Side chain replacements in a minibinder against an HPt domain-containing protein

The target is an HPt domain-containing protein: MSEEFLRVAKKEVSDDISAIGNLLKTCSTDSDVQKTASEIEKHIHKIKGLAPMMGQVEIGEVAALLDTLLKLVVSGRKIDGIYETLCSSFDTMDKKINGLDSDMLSLRSQILQVHKSVLQ

The starting minibinder is: VNILDIKISKKKRKKVFKEVKKQLEERKDLIDKDFYEEMIKALKKFYKELEKKAKGKPLTVKEMKKVAKEFEKKSFGSFFSKLFIEEAIN

Structure prediction before any mutation:
């Protein structure tokens, strides 16, 4: 019974990560992220909720930080470094969900450090 | 066998609804209460729309996917509609 839950949740999270990657391909600067942030945040919101329920606690924690940042961008706030943060997060989460070698703890620490003034 | 033509009875749809709800309830401590409430609302709304379309009759998987297509991808509607259909086929 829970096999279907975990399989569908993993597929959904993987698809949301891929969708973020595709959206980022249309960006090259922090300013470009401003125009796309609402769509990216919708996928991040889903990952934040679904990843913990399929045992991906680290992906869920990163998604929570990104959701906070993206909500500020959607509200009109300009966040220096947001494009690079999203690209690094996509790459690392994509590796993690596919069972490849990834450093989610280093990514989380990097996000907190780069965006310290916004995240505290 | 064409999976899209499989018919899912009212009784089976109710059993699947209860099973999916139970699986979500078993995991509710892994997420914030607000996310849990959002997810349970999405599941209930999807089931309500299925029963409205079915009017007591069996639905094919194809018909259930049509109802699923109308769901908001921005919330957990996509997840629950996919899960519901997978459980119904199984």
């Amino acid at each position: 019974m829970s096999e279907e839950f975990l399989r569908v949740a993993k597929k959904e999270v993987s698809d949301d990560i891929s969708a973020i990657g595709n959206l980022l391909k249309t960006c090259s600067t922090d300013s470009d992220v401003q125009k796309t942030a609402s769509e990216i945040e919708k996928h991040i919101h889903k990952i934040k909720g679904l990843a913990p329920m399929m045992g991906q606690v680290e992906i869920g924690e990163v998604a929570a930080l990104l959701d906070t940042l993206l909500k500020l961008v959607v509200s009109g706030r300009k966040i220096d470094g947001i494009y690079e943060t999203l690209c690094s997060s996509f790459d690392t989460m994509d590796k993690k969900i596919n069972g490849l070698d990834s450093d989610m703890l280093s990514l989380r620490s990097q996000i907190l450090q780069v965006h310290k003034s916004v995240l505290q | 066998v064409n999976i899209l033509d499989i018919k899912i009875s009212k009784k089976k749809r109710k059993k699947v609804f209860k099973e999916v709800k139970k699986q979500l309830e078993e995991r509710k401590d892994l997420i914030d209460k607000d996310f849990y409430e959002e997810m349970i609302k999405a599941l209930k709304k999807f089931y309500k729309e299925l029963e409205k379309k079915a009017k007591g009759k069996p639905l094919t998987v194809k018909e259930m996917k049509k109802v699923a297509k109308e769901f908001e991808k921005k919330s957990f509607g996509s997840f629950f509609s996919k899960l519901f259909i997978e459980e119904a086929i199984n």

All structures and outcomes here are computed predictions, and none has been tested in the lab.

The first variant is M39F/F79L. Met39, in binder helix 2, touches target Met53, while Phe79, in helix 4, lies against target Phe5, Val8, Ala9, Glu12 and Leu50. The pair is expected to reduce affinity sharply, so the starting design remains the current lead. Phe39 adds target Gly49 and Leu50, but Leu79 loses Phe5 and Leu50. Leucine may be too small here, though either replacement could be responsible.

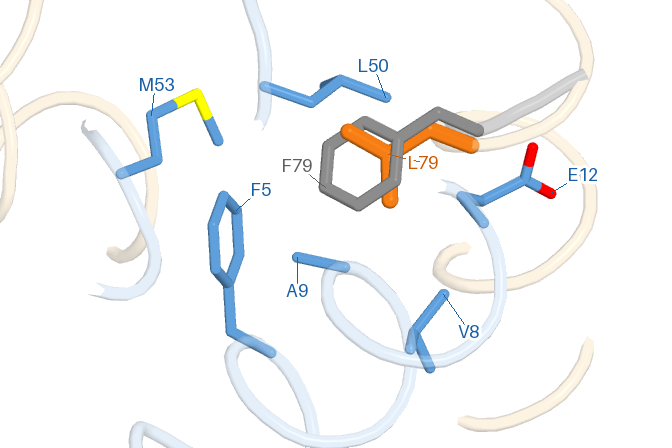
F79L, with the old side chain in gray, the new one in orange, and target residues including Phe5, Val8 and Leu50 in blue. Dashes in these pictures mark polar contacts in a single prediction; the description keeps to bonds found in a majority of the models.

Next, L30M alters a helix 1 leucine that grazes target Pro52 and Met53. Predicted affinity is about the same, and the replacement is not kept. Met30 rests more fully on both residues, but that extra contact apparently adds little.

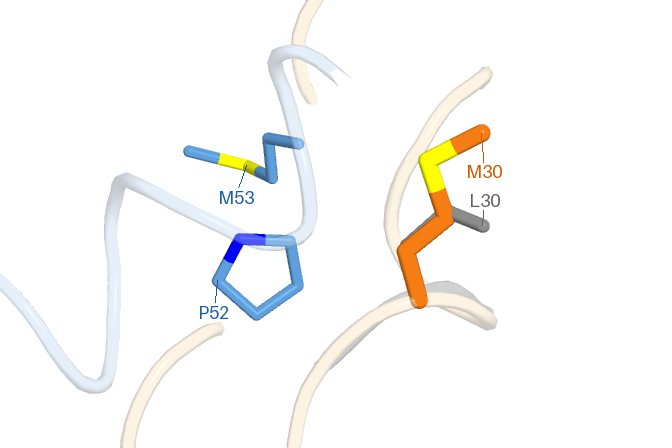
L30M beside target Pro52 and Met53.

L24K puts a charge in helix 1, where Leu24 touches target Met53. This is expected to hurt badly. Lys24 makes no lasting target contact, probably because a charged group is a poor partner for this nonpolar surface.

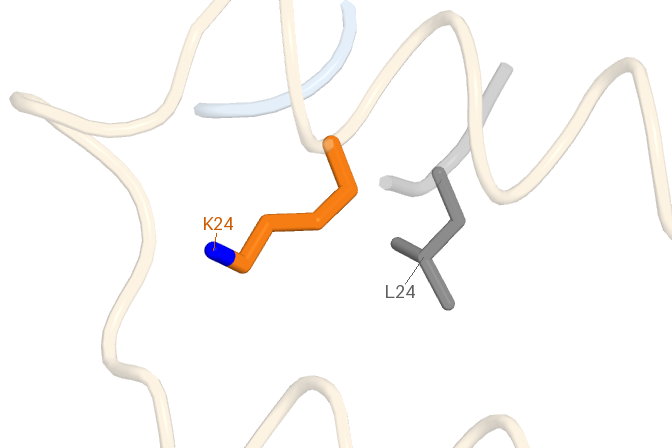
L24K, with the old binder laid onto the new pose and no target residue close enough to draw.

L30Y/F79L changes both the leucine skimming target Pro52 and Met53 and the ring spanning target Phe5 and Leu50. A large drop in affinity is expected. Tyr30 only brushes Pro52, and Leu79 again loses Phe5 and Leu50. The repeat casts suspicion on F79L without isolating it.

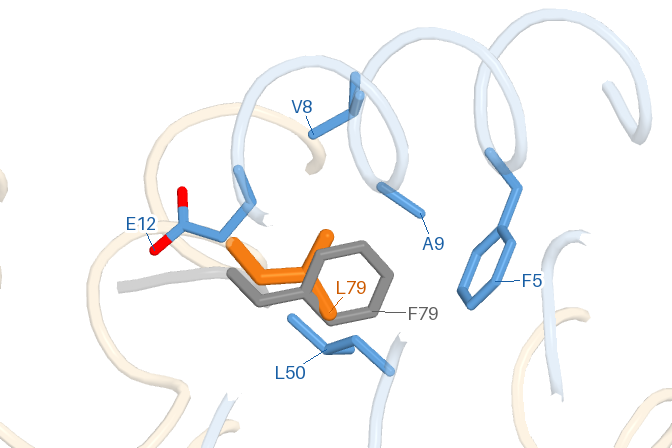
F79L among target Phe5, Val8, Ala9, Glu12 and Leu50.

E19W/Q23I changes two helix 1 residues: Glu19 has no regular target partner, and Gln23 lies against target Ser2 and Phe5. The variant is expected to reduce affinity. Trp19 merely grazes target Ser2 and Glu4, while Ile23 keeps Phe5 but loses Ser2. Polar glutamine may suit this spot better, but the two effects cannot be separated.

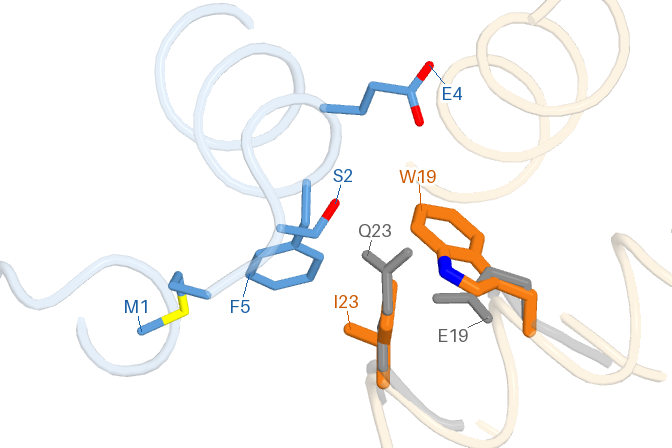
E19W/Q23I near target Met1, Ser2, Glu4 and Phe5.

Q23F gives that same neighbor of target Ser2 and Phe5 an aromatic ring. It is expected to hurt. Phe23 keeps both partners and adds target Met1, but binder Arg27 loses Phe5, suggesting that the ring displaces an existing contact.

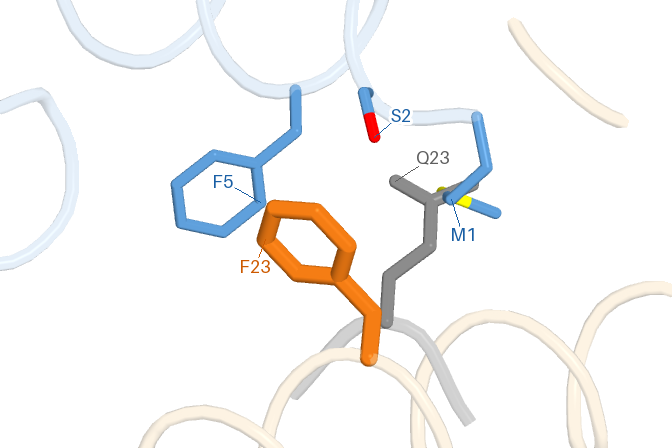
Q23F beside target Met1, Ser2 and Phe5.

In helix 2, M39N swaps the methionine touching target Met53 for a shorter, polar residue. Affinity is expected to fall steeply. Asn39 has no stable hold on the target, and binder Phe76 loses target Leu50. Methionine probably fills a hydrophobic space that asparagine cannot.

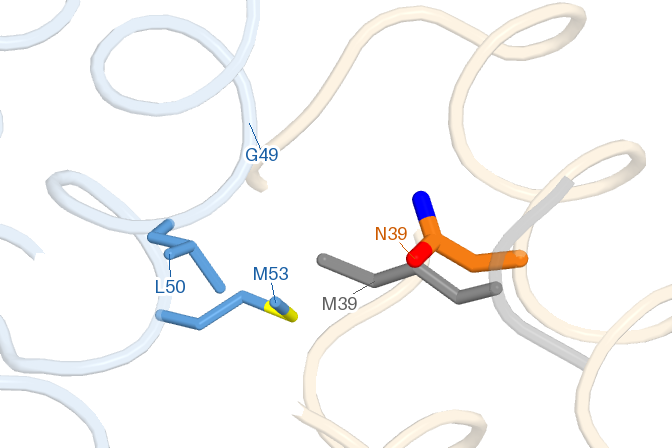
M39N with target Gly49, Leu50 and Met53.

F76R replaces a binder loop ring that covers target Lys46, Gly49 and Leu50. The replacement is expected to reduce affinity. Arg76 leaves that patch for target Lys42. Glycine exposes a flat stretch of helix, which likely suits a ring better than a flexible, charged chain.

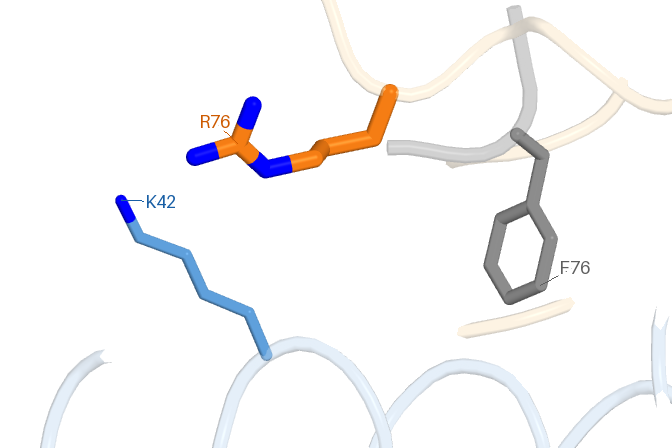
F76R near target Lys42, with the old binder laid onto the new pose.

R27K keeps the charge of a helix 1 arginine lying along target Phe5 and Met53. It is expected neither to help nor to hurt, so Arg27 stays. Lys27 retains both contacts and adds target Met1, its carbon chain presumably doing the same job.

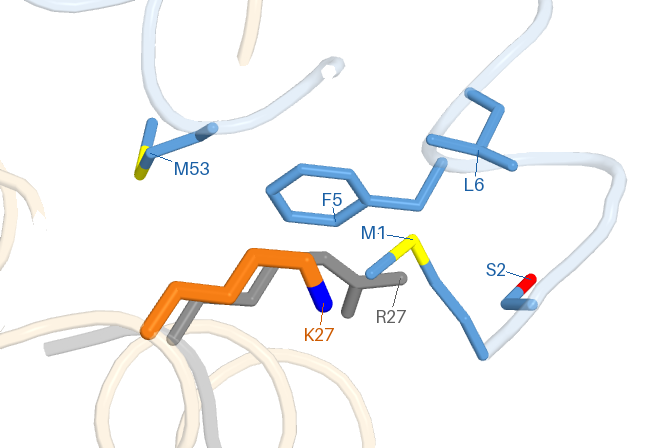
R27K with nearby target residues including Met1, Phe5 and Met53.

Q23L/L24K alters adjacent binder residues, the first touching target Ser2 and Phe5, the second target Met53. Together they are expected to reduce affinity greatly. The binder shifts, with Leu23 meeting target Met1, Phe5 and Met53, and Lys24 again finding no steady partner. Given its effect alone, lysine is the likely cause.

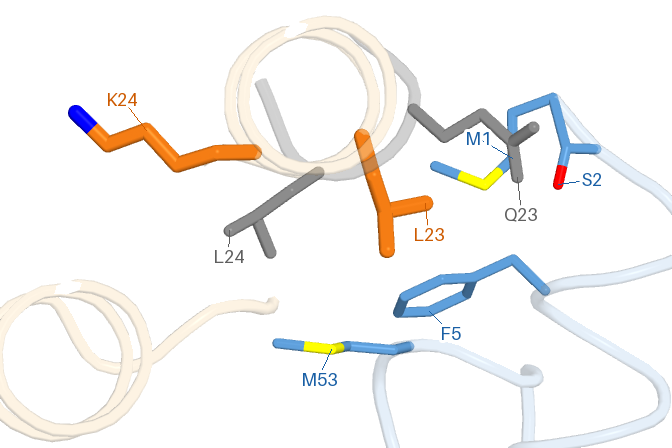
Q23L/L24K near target Met1, Ser2, Phe5 and Met53.

F76Y adds a hydroxyl to the loop ring over target Lys46, Gly49 and Leu50. Little change in affinity is expected, and the current lead stands. Tyr76 preserves those contacts and hydrogen bonds to the backbone of target His45. The ring seems to matter more than the added bond.

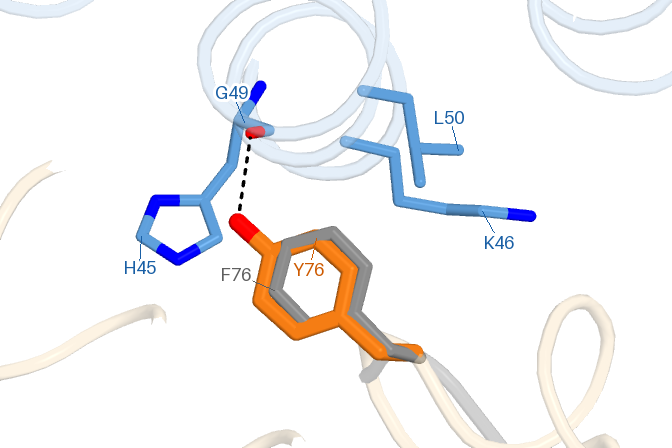
F76Y against target His45, Lys46, Gly49 and Leu50.

Q23W returns to the glutamine beside target Ser2 and Phe5. Tryptophan is expected to hurt. It contacts target Phe5 and Met53, while binder Arg27 and Phe79 both lose Phe5. As with Q23F, a bulky ring may crowd out its neighbors.

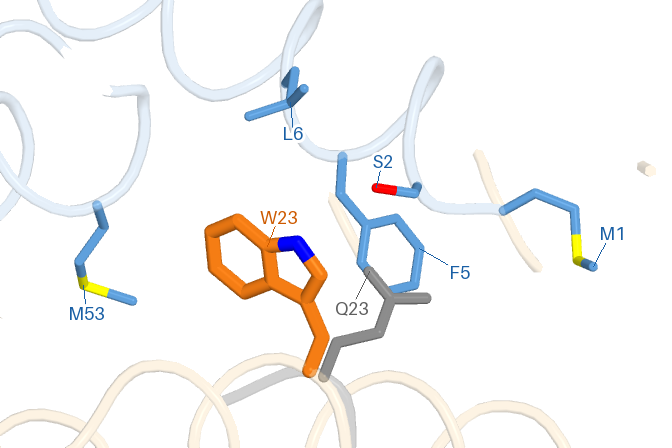
Q23W with nearby target residues including Ser2, Phe5 and Met53.

F80I changes a helix 4 residue with no persistent target contact. It is expected to enhance affinity, and this variant becomes the current lead. Ile80 also stays off the target, but binder Leu24 moves from target Met53 to Phe5, and binder Arg27 gains target Met1. Direct contacts do not explain the gain, which may reflect repacking within the binder.

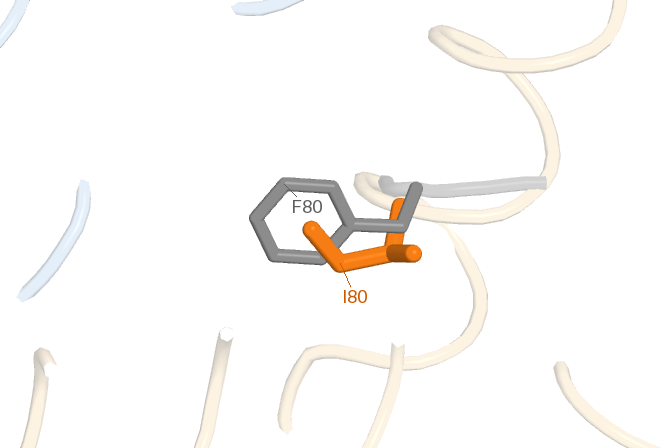
F80I, with no target residue near enough to be shown.

On that background comes F35D/E86A. Phe35, in helix 2, rests on target His45, Lys48 and Gly49, while Glu86, in helix 4, forms a salt bridge with target Arg7 and touches Val8. The pair is expected to help and joins F80I in the current lead. Asp35 hydrogen bonds to His45 and makes a salt bridge with Lys48, while Ala86 only skims target Glu4 and Val8. Binder Glu87 no longer holds its negative charge close to Glu4, although binder Asn90 loses its hydrogen bond there. Better charge matching is a plausible reason, but neither replacement can be credited alone.

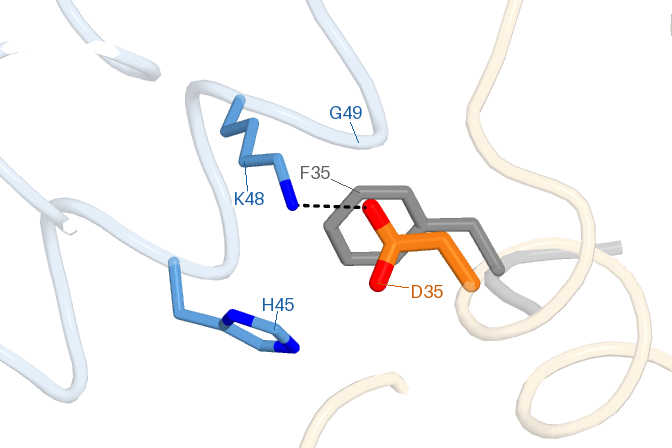
F35D beside target His45, Lys48 and Gly49.

I31F/F79I exchanges residue types between a binder loop, where Ile31 touches target Gly49, Pro52 and Met53, and helix 4, where Phe79 meets target Phe5, Val8, Ala9, Glu12 and Leu50. This is expected to hurt severely. The binder changes position: Phe31 keeps the same partners, but Ile79 reaches only target Lys46 and Leu50. Losing the ring at 79 is again a likely, though unisolated, cause.

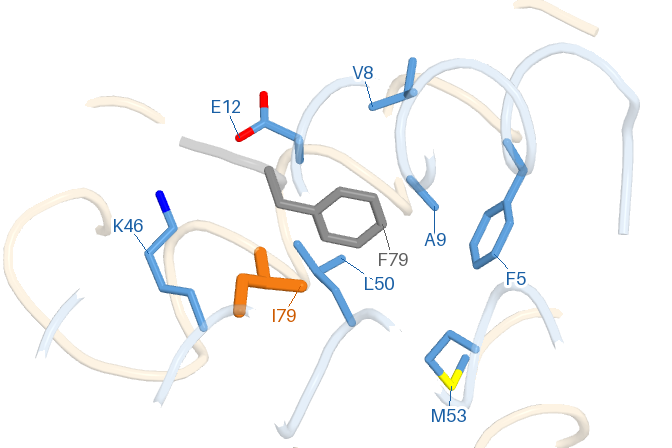
F79I among target residues including Phe5, Val8, Lys46 and Leu50.

K22R replaces a helix 1 lysine that has no consistent contact with the target. Expected affinity hardly moves, and Lys22 is retained. Arg22 carries the same charge and also finds no partner, which probably explains the result.

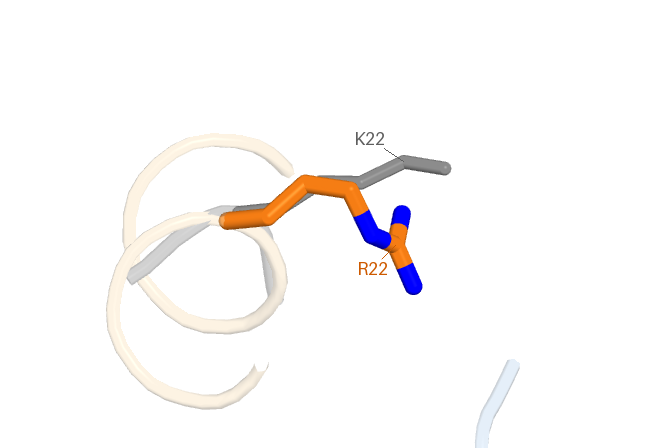
K22R, with no target residue within drawing distance.

R27L removes the charge from the helix 1 residue now touching target Met1, Phe5 and Met53. The replacement is expected to leave affinity roughly unchanged and is not carried forward. Leu27 keeps Phe5 and Met53, suggesting that nonpolar contact counts for more than charge here.

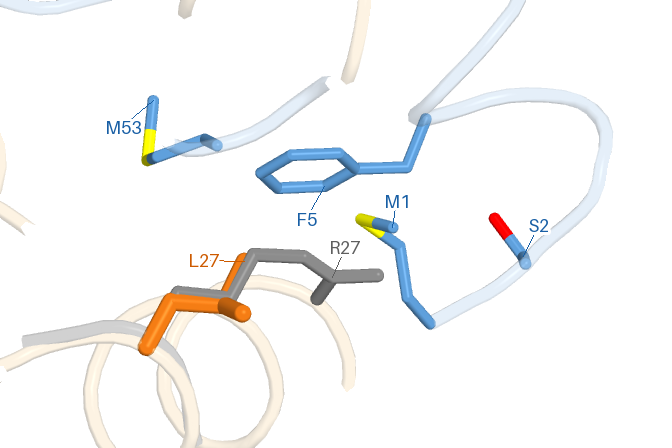
R27L near target Met1, Ser2, Phe5 and Met53.

The best design overall is F35D/F80I/E86A, which has a confidently modelled interface and is expected to enhance affinity greatly over the start.

Its sequence is: VNILDIKISKKKRKKVFKEVKKQLEERKDLIDKDDYEEMIKALKKFYKELEKKAKGKPLTVKEMKKVAKEFEKKSFGSFISKLFIAEAIN

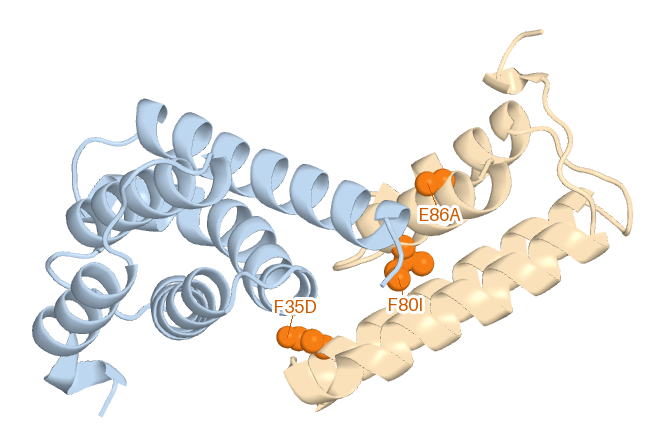
The final complex, with the target in pale blue, the binder in pale orange, and side chains that differ from the start as orange spheres.

The predictions favor a binder that covers the target's nonpolar patch around Phe5, Gly49, Leu50 and Met53. On the binder, that means phenylalanine at 79, phenylalanine or tyrosine at 76, and hydrophobic residues such as Leu24, Ile31 and Met39. Position 27 accepts arginine, lysine or leucine, and position 30 leucine or methionine. Away from direct contact, isoleucine is preferred to phenylalanine at 80.

Around that patch, the favored design supplies polar partners: binder Asp32 and Asp35 for target Lys48, binder Asp35 and Glu38 for target His45, and binder Ser78 and Lys82 for target Glu12. The support for Asp35 comes only in combination with Ala86. The predictions argue against lysine at binder position 24, asparagine at 39, arginine at 76 and large rings in place of Gln23. They also discourage leucine or isoleucine at 79, although those appear only alongside other replacements.